User: What is the starting design, and how does it sit on its target?

Advisor: It is a nanobody against a bacterial matrixin family metalloprotease, possibly just one domain of it. All structures and binding outcomes here are computed, not measured.

The target sequence is: MTKIYLIVFLSIMLISCAKEPKRIGIQPYGNINDKTIFDITETLQQTYQMDVIVLTERELPEHAFINIKSPRYRADSLLKDLIRQKPDSIDYVLGITARDISTTKRQPDGQIKQPVHTYQDWGIFGLAYRPGESCIVSTHRLAHKEPTIYLSRLQKVAVHEIGHNLGLAHCPTAKCVMQDAVESIQTVDQANLKLCDQCQQRI

The starting nanobody is: QVQLVESGGGLVQPGGSLRLSCAASRSLSDFIYMGWYRQAPGKERESVASHFGSSYIEYADSVKGRFTISRDNAKNTVYLQMNSLKPEDTAVYYCTTFARGGRGPSWGQGTQVTVSS

A model of the two together, with the target as the first chain:
């Protein structure tokens, strides 16, 4: 009796400890190069030790489109659509688009940053809920003539936005991939493609 | 599920040539990635040649100019043409693919290539 219960208990504990890894879904919007998708997939799998699934391509939702200063898609609207469309088998979804994306820049009190005409529709590299289940990355502002620099930028932004989904804040540690870019491509270029030890411990 | 069947391995003298084949159970247009890896005894598996989508190709530095990856869409087959073979090319060669909507890469069983005098 007692030995039988111990064996069953150990089996249950072993089954419980063998949880399936969490899954990241890559949601391509429009015509995204297959090498780009593969490289992001590999990077996220190596960084976070999660399974990565490439979802079927979708069109960007028309209701997210805006053209005040230039043709852009509202990143906040994309985050909501990504959540609504996310398969139940996916824990985090990262959208990738070659189109420009934007958000409203706000002060800590929630007011639009001044001057309003500049910040109500502000171009960005990416956006994520923190914590949350969706993020979006645009290649539009990451372009570079050197393919290795372009890829490095995209890998860092993708890792950064998934880091936010996992609950990581911007990190004060120099060269941490969770460092605040402050809309600066130079900060992205100077960061390492890795979490610092402190950020790694928190996830 | 994707099934991959490799063939064309064998024993060859240094300076010789072999052509490896990988027949896929699905249309090659379904894959974002198809490629060849190799593993020598006591070494880690390493990428040899990679075909991304319809046209973008990369090679490991150690095989550039000697190996050529290609594909035949009608036969759902990917090839690795290996020329000017060296003893250090001795390994088990694996075909691998990554399909849209798939979980992780699919791997073939591997084919042995031995380069020896």
């Amino acid at each position: 009796m007692t030995k039988i219960y111990l064996i069953v208990f150990l089996s249950i504990m072993l089954i419980s400890c063998a949880k399936e890894p969490k899954r990241i879904g890559i949601q391509p919007y429009g015509n995204i190069n297959d090498k780009t998708i593969f490289d992001i997939t590999e990077t996220l799998q190596q960084t976070y030790q999660m399974d990565v699934i490439v979802l079927t391509e979708r069109e960007l939702p028309e209701h997210a489109f805006i053209n005040i200063k230039s043709p852009r898609y509202r990143a906040d609207s994309l985050l909501k659509d990504l959540i609504r469309q996310k398969p139940d088998s996916i824990d985090y979804v990262l959208g990738i688009t070659a189109r420009d994306i934007s958000t409203t820049k706000r002060q800590p009190d929630g007011q639009i940053k001044q001057p309003v005409h500049t910040y109500q529709d502000w171009g960005i590299f990416g956006l994520a809920y923190r914590p949350g289940e969706s993020c979006i990355v645009s290649t539009h502002r990451l372009a570079h003539k050197e393919p290795t620099i372009y890829l490095s930028r995209l890998q860092k932004v993708a890792v950064h936005e998934i880091g936010h989904n996992l609950g990581l804040a911007h990190c004060p540690t120099a060269k941490c991939v969770m460092q605040d870019a402050v809309e600066s491509i130079q900060t992205v270029d100077q960061a390492n493609l890795k979490l610092c030890d402190q950020c790694q411990q928190r996830i | 599920q994707v099934q991959l069947v490799e063939s064309g391995g064998g024993l060859v003298q240094p300076g010789g040539s072999l052509r490896l084949s990988c027949a896929a159970s699905r249309s090659l247009s379904d894959f974002i990635y198809m490629g060849w890896y190799r593993q020598a005894p006591g070494k880690e598996r390493e990428s040899v040649a990679s075909h991304f989508g319809s046209s973008y190709i990369e090679y490991a530095d150690s095989v550039k100019g000697r190996f050529t990856i290609s594909r035949d869409n009608a036969k759902n087959t990917v090839y690795l043409q290996m020329n000017s073979l060296k003893p250090e090319d001795t390994a088990v060669y694996y075909c691998t693919t990554f399909a849209r909507g798939g979980r992780g890469p699919s791997w073939g069983q591997g084919t042995q290539v031995t380069v020896s005098s």

Numbering is sequential along each chain, not by an antibody scheme. The nanobody covers a target helix and a neighbouring strand. On the helix, its Ile32, Tyr33, Phe52 and Phe98 surround Phe38, while its Glu58 and Arg100 form salt bridges with Lys35 and Asp34, respectively. On the strand, its Gly101 makes a backbone hydrogen bond with Val54, and its Arg103 pairs with Asp51.

User: The first trial changes glycine 53 to leucine and arginine 100 to isoleucine. What happens?

Advisor: Gly53 grazes the target's Asp34, the salt-bridge partner of Arg100. The pair ranks lower, with no reliable pose. Losing the charge pair may matter, but the mutations cannot be separated.

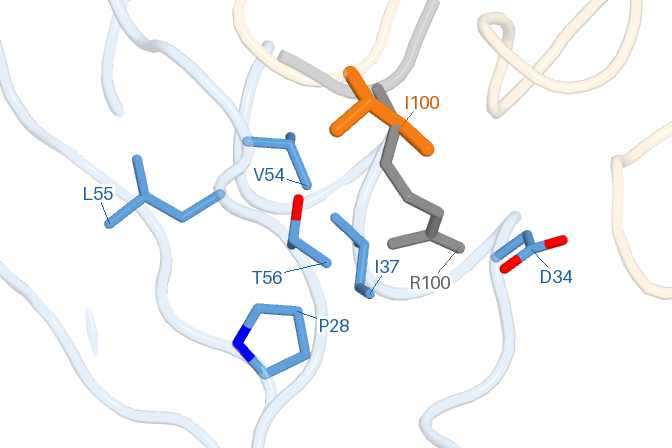
Arginine 100 to isoleucine near the target's Asp34, Ile37 and Val54, with the old side chain gray, the new one orange and the target blue. Dashes in these pictures mark polar contacts in a single prediction; the description keeps to bonds found in a majority of the models.

User: What about proline 105 to leucine, in CDR3?

Advisor: Pro105 has no consistent target contact. The mutation is predicted to improve binding and becomes the parent sequence, the best design so far, on which further mutations are made. Leucine reaches the target's Phe38, probably burying more of that hydrophobic ring.

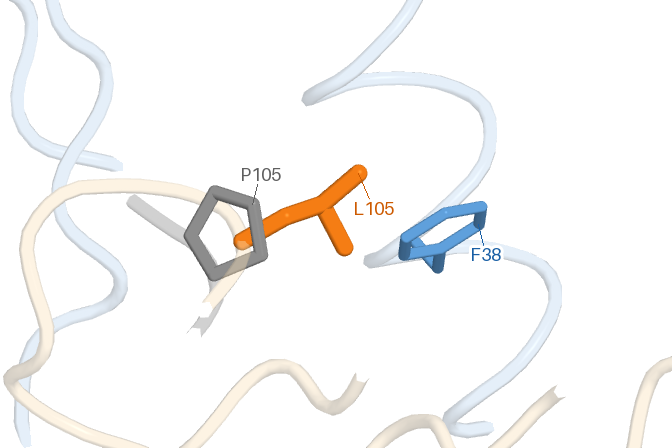
Proline 105 to leucine beside the target's Phe38.

User: And isoleucine 32 to tyrosine, in CDR1?

Advisor: Ile32 rests against the target's Asp34, Ile37 and Phe38. Tyrosine ranks far lower, and its placement is uncertain. A large polar ring may fit this spot less well than a compact hydrocarbon.

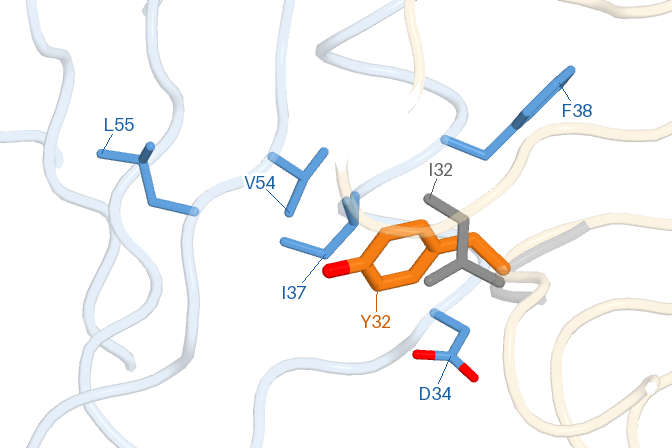
Isoleucine 32 to tyrosine near the target's Asp34, Ile37 and Phe38.

User: Does glycine 53 to alanine, in CDR2, make a difference?

Advisor: Gly53 only brushes the target's Asp34, yet alanine is expected to be a much weaker binder, with no dependable pose. So light a contact does not explain this; perhaps the loop favors a backbone shape that glycine adopts most easily.

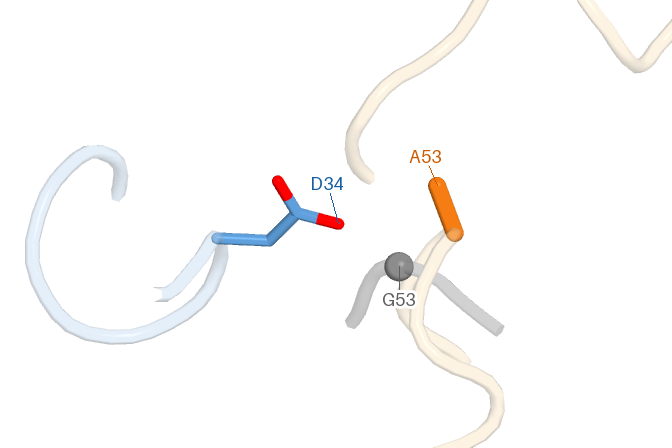
Glycine 53 to alanine beside the target's Asp34.

User: How do tyrosine 33 to isoleucine and leucine 105 to valine fare together?

Advisor: Both original residues lean on the target's Phe38. The variant ranks far worse and cannot be placed reliably. Shortening two side chains may leave that ring poorly covered.

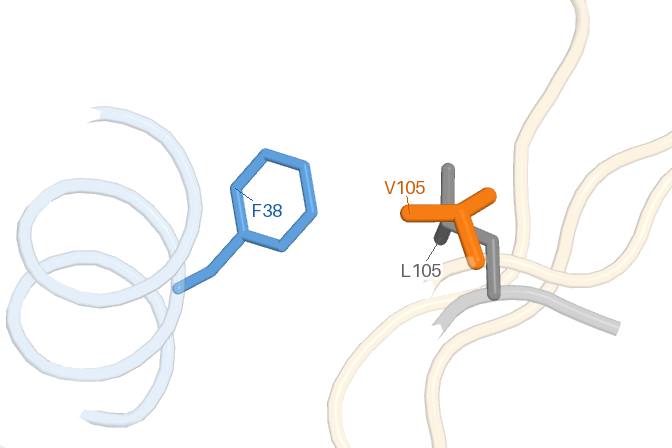
Leucine 105 to valine beside the target's Phe38.

User: What does phenylalanine 52 to isoleucine do?

Advisor: Phe52 lies against the target's Lys35 and Phe38. Isoleucine is predicted to impair binding severely, leaving the pose uncertain. A flat ring probably covers the lysine's hydrocarbon stem and the neighbouring phenylalanine better.

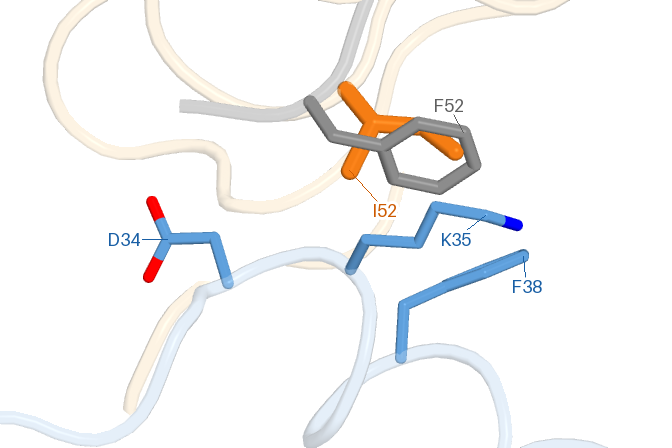
Phenylalanine 52 to isoleucine near the target's Lys35 and Phe38.

User: What if isoleucine 32 to histidine comes with arginine 103 to aspartate?

Advisor: Ile32 touches the target's Asp34, Ile37 and Phe38. Arg103 pairs with its Asp51 and contacts Ile53, though close to the positive Arg23. This combination ranks far lower, without a trustworthy pose. Either a polar ring at 32 or an acid facing Asp51 could be responsible.

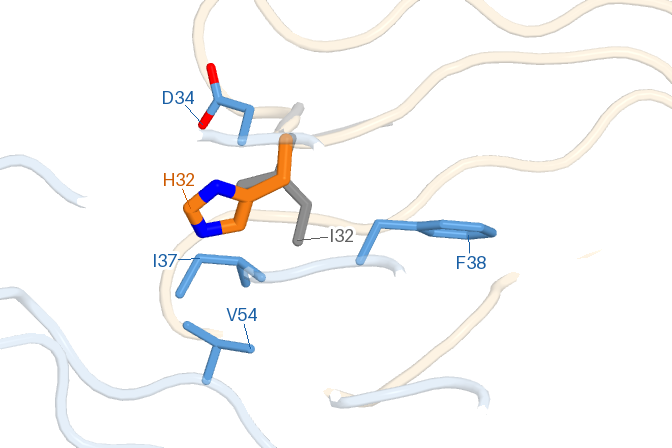
Isoleucine 32 to histidine near the target's Asp34, Ile37 and Phe38.

User: Suppose we change tyrosine 33 to phenylalanine and phenylalanine 52 to tryptophan?

Advisor: Both touch the target's Phe38, and Phe52 also touches Lys35. The result ranks worse. The new rings keep those partners, but the nanobody shifts. Its Tyr37 gains Glu42 and its Phe98 gains Ile37, while its Ile32 loses Ile37 and Phe38 and its Tyr56 loses Lys35. Tryptophan's bulk may drive the move, though it is not tested alone.

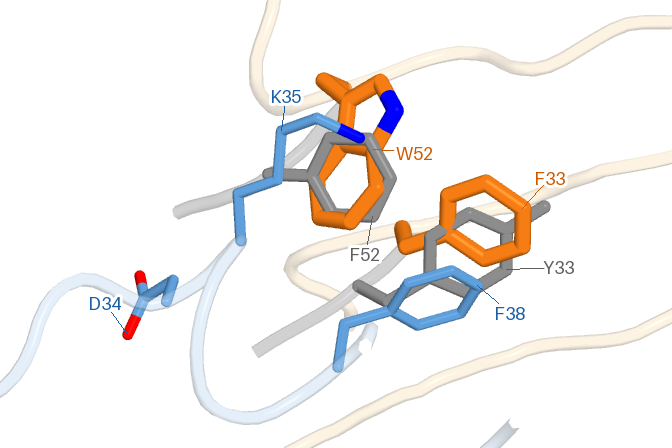
Phenylalanine 52 to tryptophan and tyrosine 33 to phenylalanine near the target's Asp34, Lys35 and Phe38.

User: How about glycine 101 to leucine with glycine 104 to phenylalanine?

Advisor: Gly101 bonds to the backbone of the target's Val54, and Gly104 skims Gln45 and Val52. The prediction is a weaker binder. Neither replacement holds a target contact, and the pose moves, drawing the nanobody's Ile32 off Ile37 and Phe38. Glycines probably let CDR3 lie close to the strand.

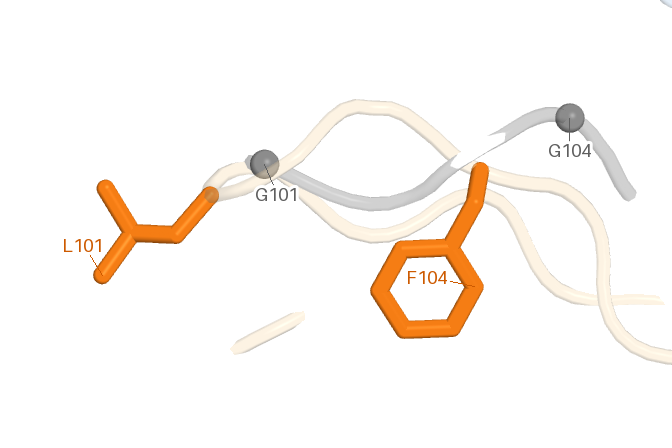
Glycine 101 to leucine and glycine 104 to phenylalanine, with the old binder laid onto the new pose and no target residue close enough to draw.

User: And phenylalanine 52 to leucine?

Advisor: Phe52 still spans the target's Lys35 and Phe38. Leucine ranks far lower, with no convincing pose. As with isoleucine, being hydrophobic seems insufficient here.

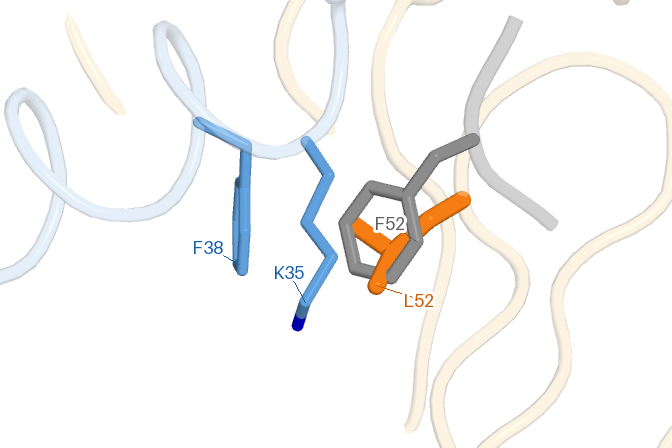
Phenylalanine 52 to leucine near the target's Lys35 and Phe38.

User: What comes of phenylalanine 52 to valine plus phenylalanine 98 to asparagine?

Advisor: Phe52 meets the target's Lys35 and Phe38, while Phe98 meets Phe38, Thr41 and Val54. Predicted binding is greatly impaired and the pose unresolved. Losing the ring at 52 could be enough, although a polar amide also seems ill suited to the largely hydrophobic patch at 98.

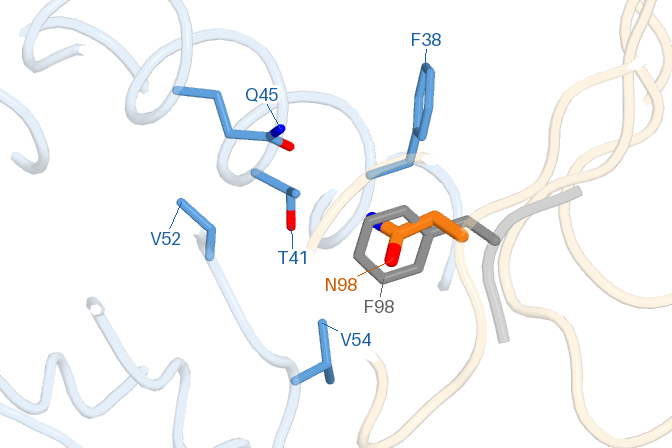
Phenylalanine 98 to asparagine near the target's Phe38, Thr41 and Val54.

User: What about serine 54 to aspartate with phenylalanine 98 to leucine?

Advisor: Ser54 has no regular partner, and Phe98 sits on the target's Phe38, Thr41 and Val54. This pair ranks higher and becomes the parent sequence. The new aspartate makes no lasting contact, and Leu98 keeps Phe38 and Thr41. The nanobody's Ile32 trades Phe38 for Val54, and its Gly104 gains a backbone hydrogen bond with Val52. The smaller leucine may let CDR3 settle against the strand, but neither mutation is isolated.

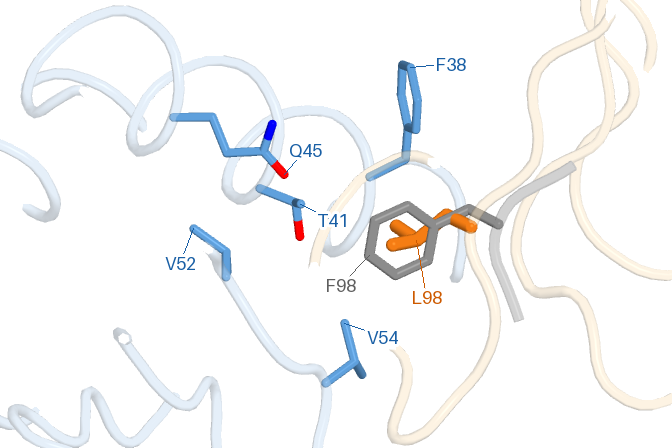
Phenylalanine 98 to leucine near the target's Phe38, Thr41, Val52 and Val54.

User: How does glycine 53 to tyrosine do alongside tyrosine 56 to asparagine?

Advisor: Gly53 grazes the target's Asp34, and Tyr56 lies along Lys35. Together they are predicted to impair binding. Tyr53 still only grazes Asp34, and Asn56 loses Lys35. The nanobody's Asp54 gains hydrogen bonds to Asn33 and Asp34, apparently too little compensation.

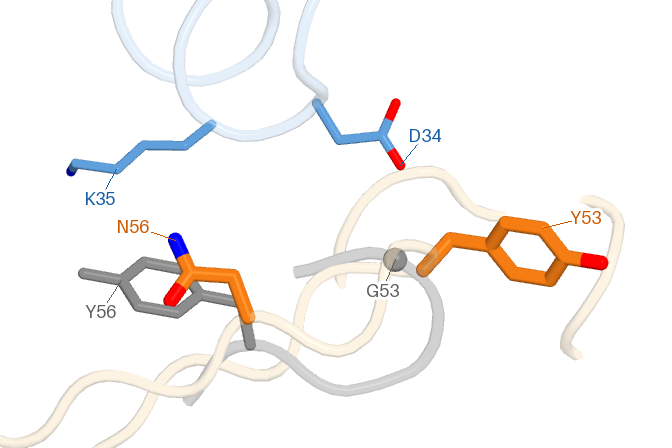
Tyrosine 56 to asparagine and glycine 53 to tyrosine near the target's Asp34 and Lys35.

User: And phenylalanine 52 to tyrosine with serine 55 to glycine?

Advisor: Phe52 contacts the target's Lys35 and Phe38, while Ser55 has no stable contact. This variant is expected to be a stronger binder and takes over as the parent sequence. Tyr52 keeps both partners and adds Asp34. Gly55 makes no steady contact, but the nanobody's Gly53 and Asp54 gain backbone hydrogen bonds to Asp34, despite the two acids being close. A retained ring and a more pliable turn may both help.

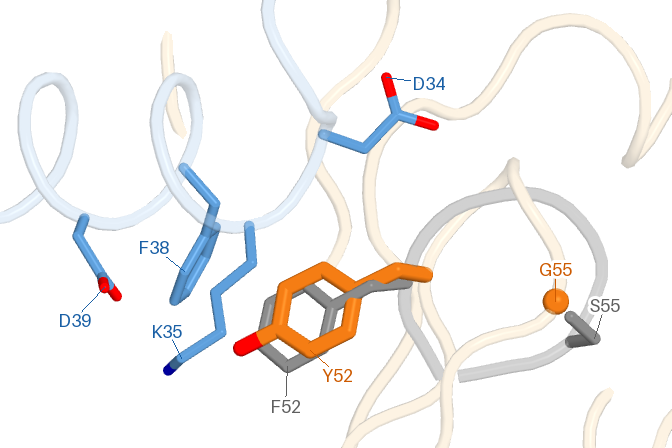
Phenylalanine 52 to tyrosine and serine 55 to glycine near the target's Asp34, Lys35 and Phe38.

User: What does glycine 53 to aspartate do?

Advisor: Gly53 now has that backbone hydrogen bond to the target's Asp34. Aspartate ranks far worse. The bond disappears, and the new negative charge near Asp34 probably repels it. The nanobody's Arg103 also loses its salt bridge with Asp51.

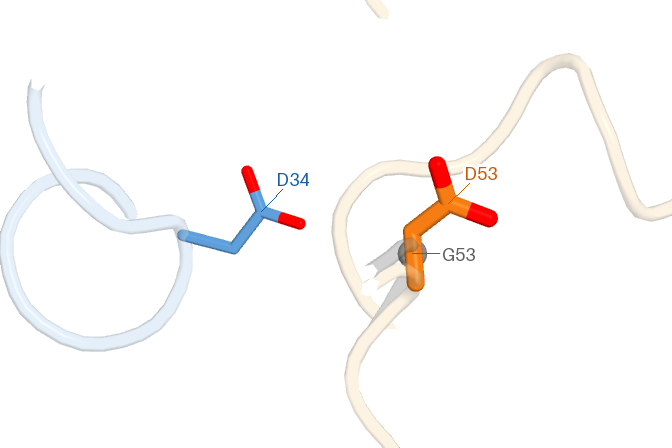
Glycine 53 to aspartate beside the target's Asp34.

User: What about tyrosine 33 to arginine with aspartate 54 to glutamate?

Advisor: Tyr33 touches the target's Phe38, and Asp54 nestles against Asp34 with a backbone hydrogen bond. The design ranks lower. Arg33 still reaches Phe38, but Glu54 loses the bond while keeping the like charges close, a plausible cost. The nanobody's Leu105 also loses a backbone hydrogen bond to Gln45.

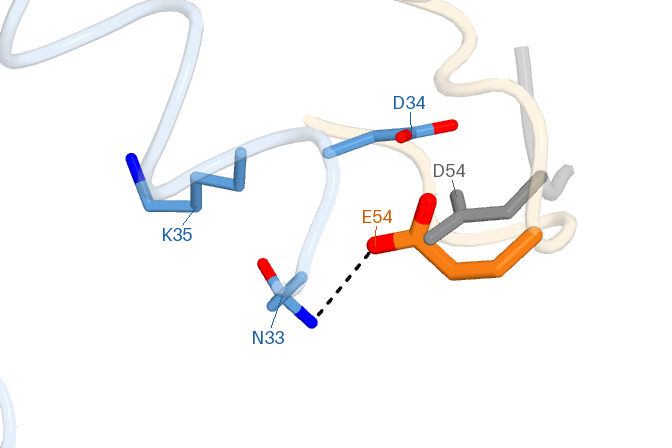
Aspartate 54 to glutamate near the target's Asn33, Asp34 and Lys35.

User: And tyrosine 33 to isoleucine with leucine 105 to asparagine?

Advisor: Both cover the target's Phe38, and Leu105 also contacts Glu42 and bonds to Gln45. Weaker binding is expected. Ile33 keeps Phe38, whereas Asn105 leaves it and hydrogen-bonds to Glu42 and Gln45. The nanobody's Arg103 loses Asp51 and Ile53, and its Gly104 loses Val52. The polar contacts seem a poor trade for hydrophobic cover and a hold on the strand.

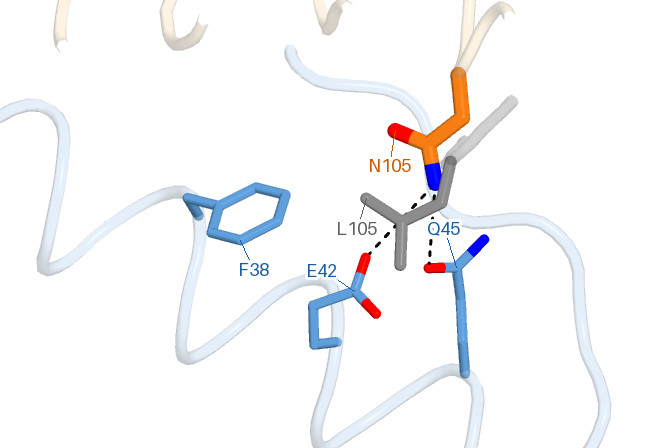
Leucine 105 to asparagine near the target's Phe38, Glu42 and Gln45.

User: Which design is best overall?

Advisor: It combines proline 105 to leucine, serine 54 to aspartate, phenylalanine 98 to leucine, phenylalanine 52 to tyrosine and serine 55 to glycine. It ranks far higher than the start, with a confidently predicted interface.

Its sequence is: QVQLVESGGGLVQPGGSLRLSCAASRSLSDFIYMGWYRQAPGKERESVASHYGDGYIEYADSVKGRFTISRDNAKNTVYLQMNSLKPEDTAVYYCTTLARGGRGLSWGQGTQVTVSS

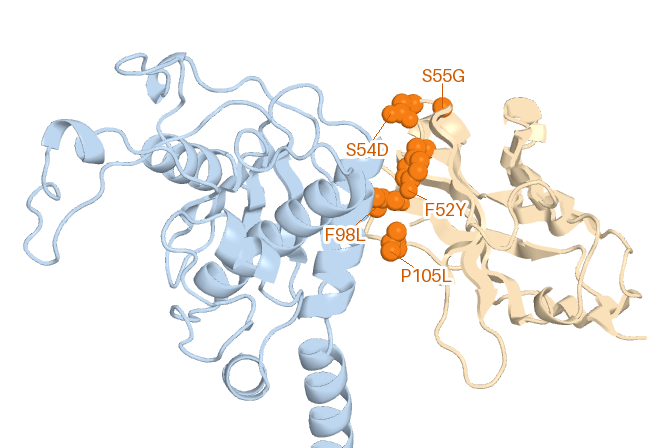
The whole final complex, with the target pale blue, the binder pale orange and side chains that differ from the start as orange spheres.

User: So what does this target want from a binder?

Advisor: The predictions favor covering the target's Phe38 with the nanobody's Tyr33, Tyr52, Leu98 and Leu105, with a compact hydrophobic Ile32 against Ile37 and Val54. Position 52 seems to need a ring of phenylalanine or tyrosine size. The target's Lys35 suits the nanobody's Tyr56 and Glu58, and its Glu42 takes a hydrogen bond from the framework's Tyr37.

Backbone contacts matter too in these models: the nanobody's Gly53 and Asp54 bond to the target's Asp34, and its Gly101 and Gly104 to the strand, where its Arg103 pairs with Asp51.

The predictions disfavor aliphatic residues at 52, polar rings at 32 and any tested replacement of Gly53. With less certainty, since these mutations come in pairs, they also disfavor bulk at 101 and 104, an acid at 103, and small polar side chains at 56, 98 and 105.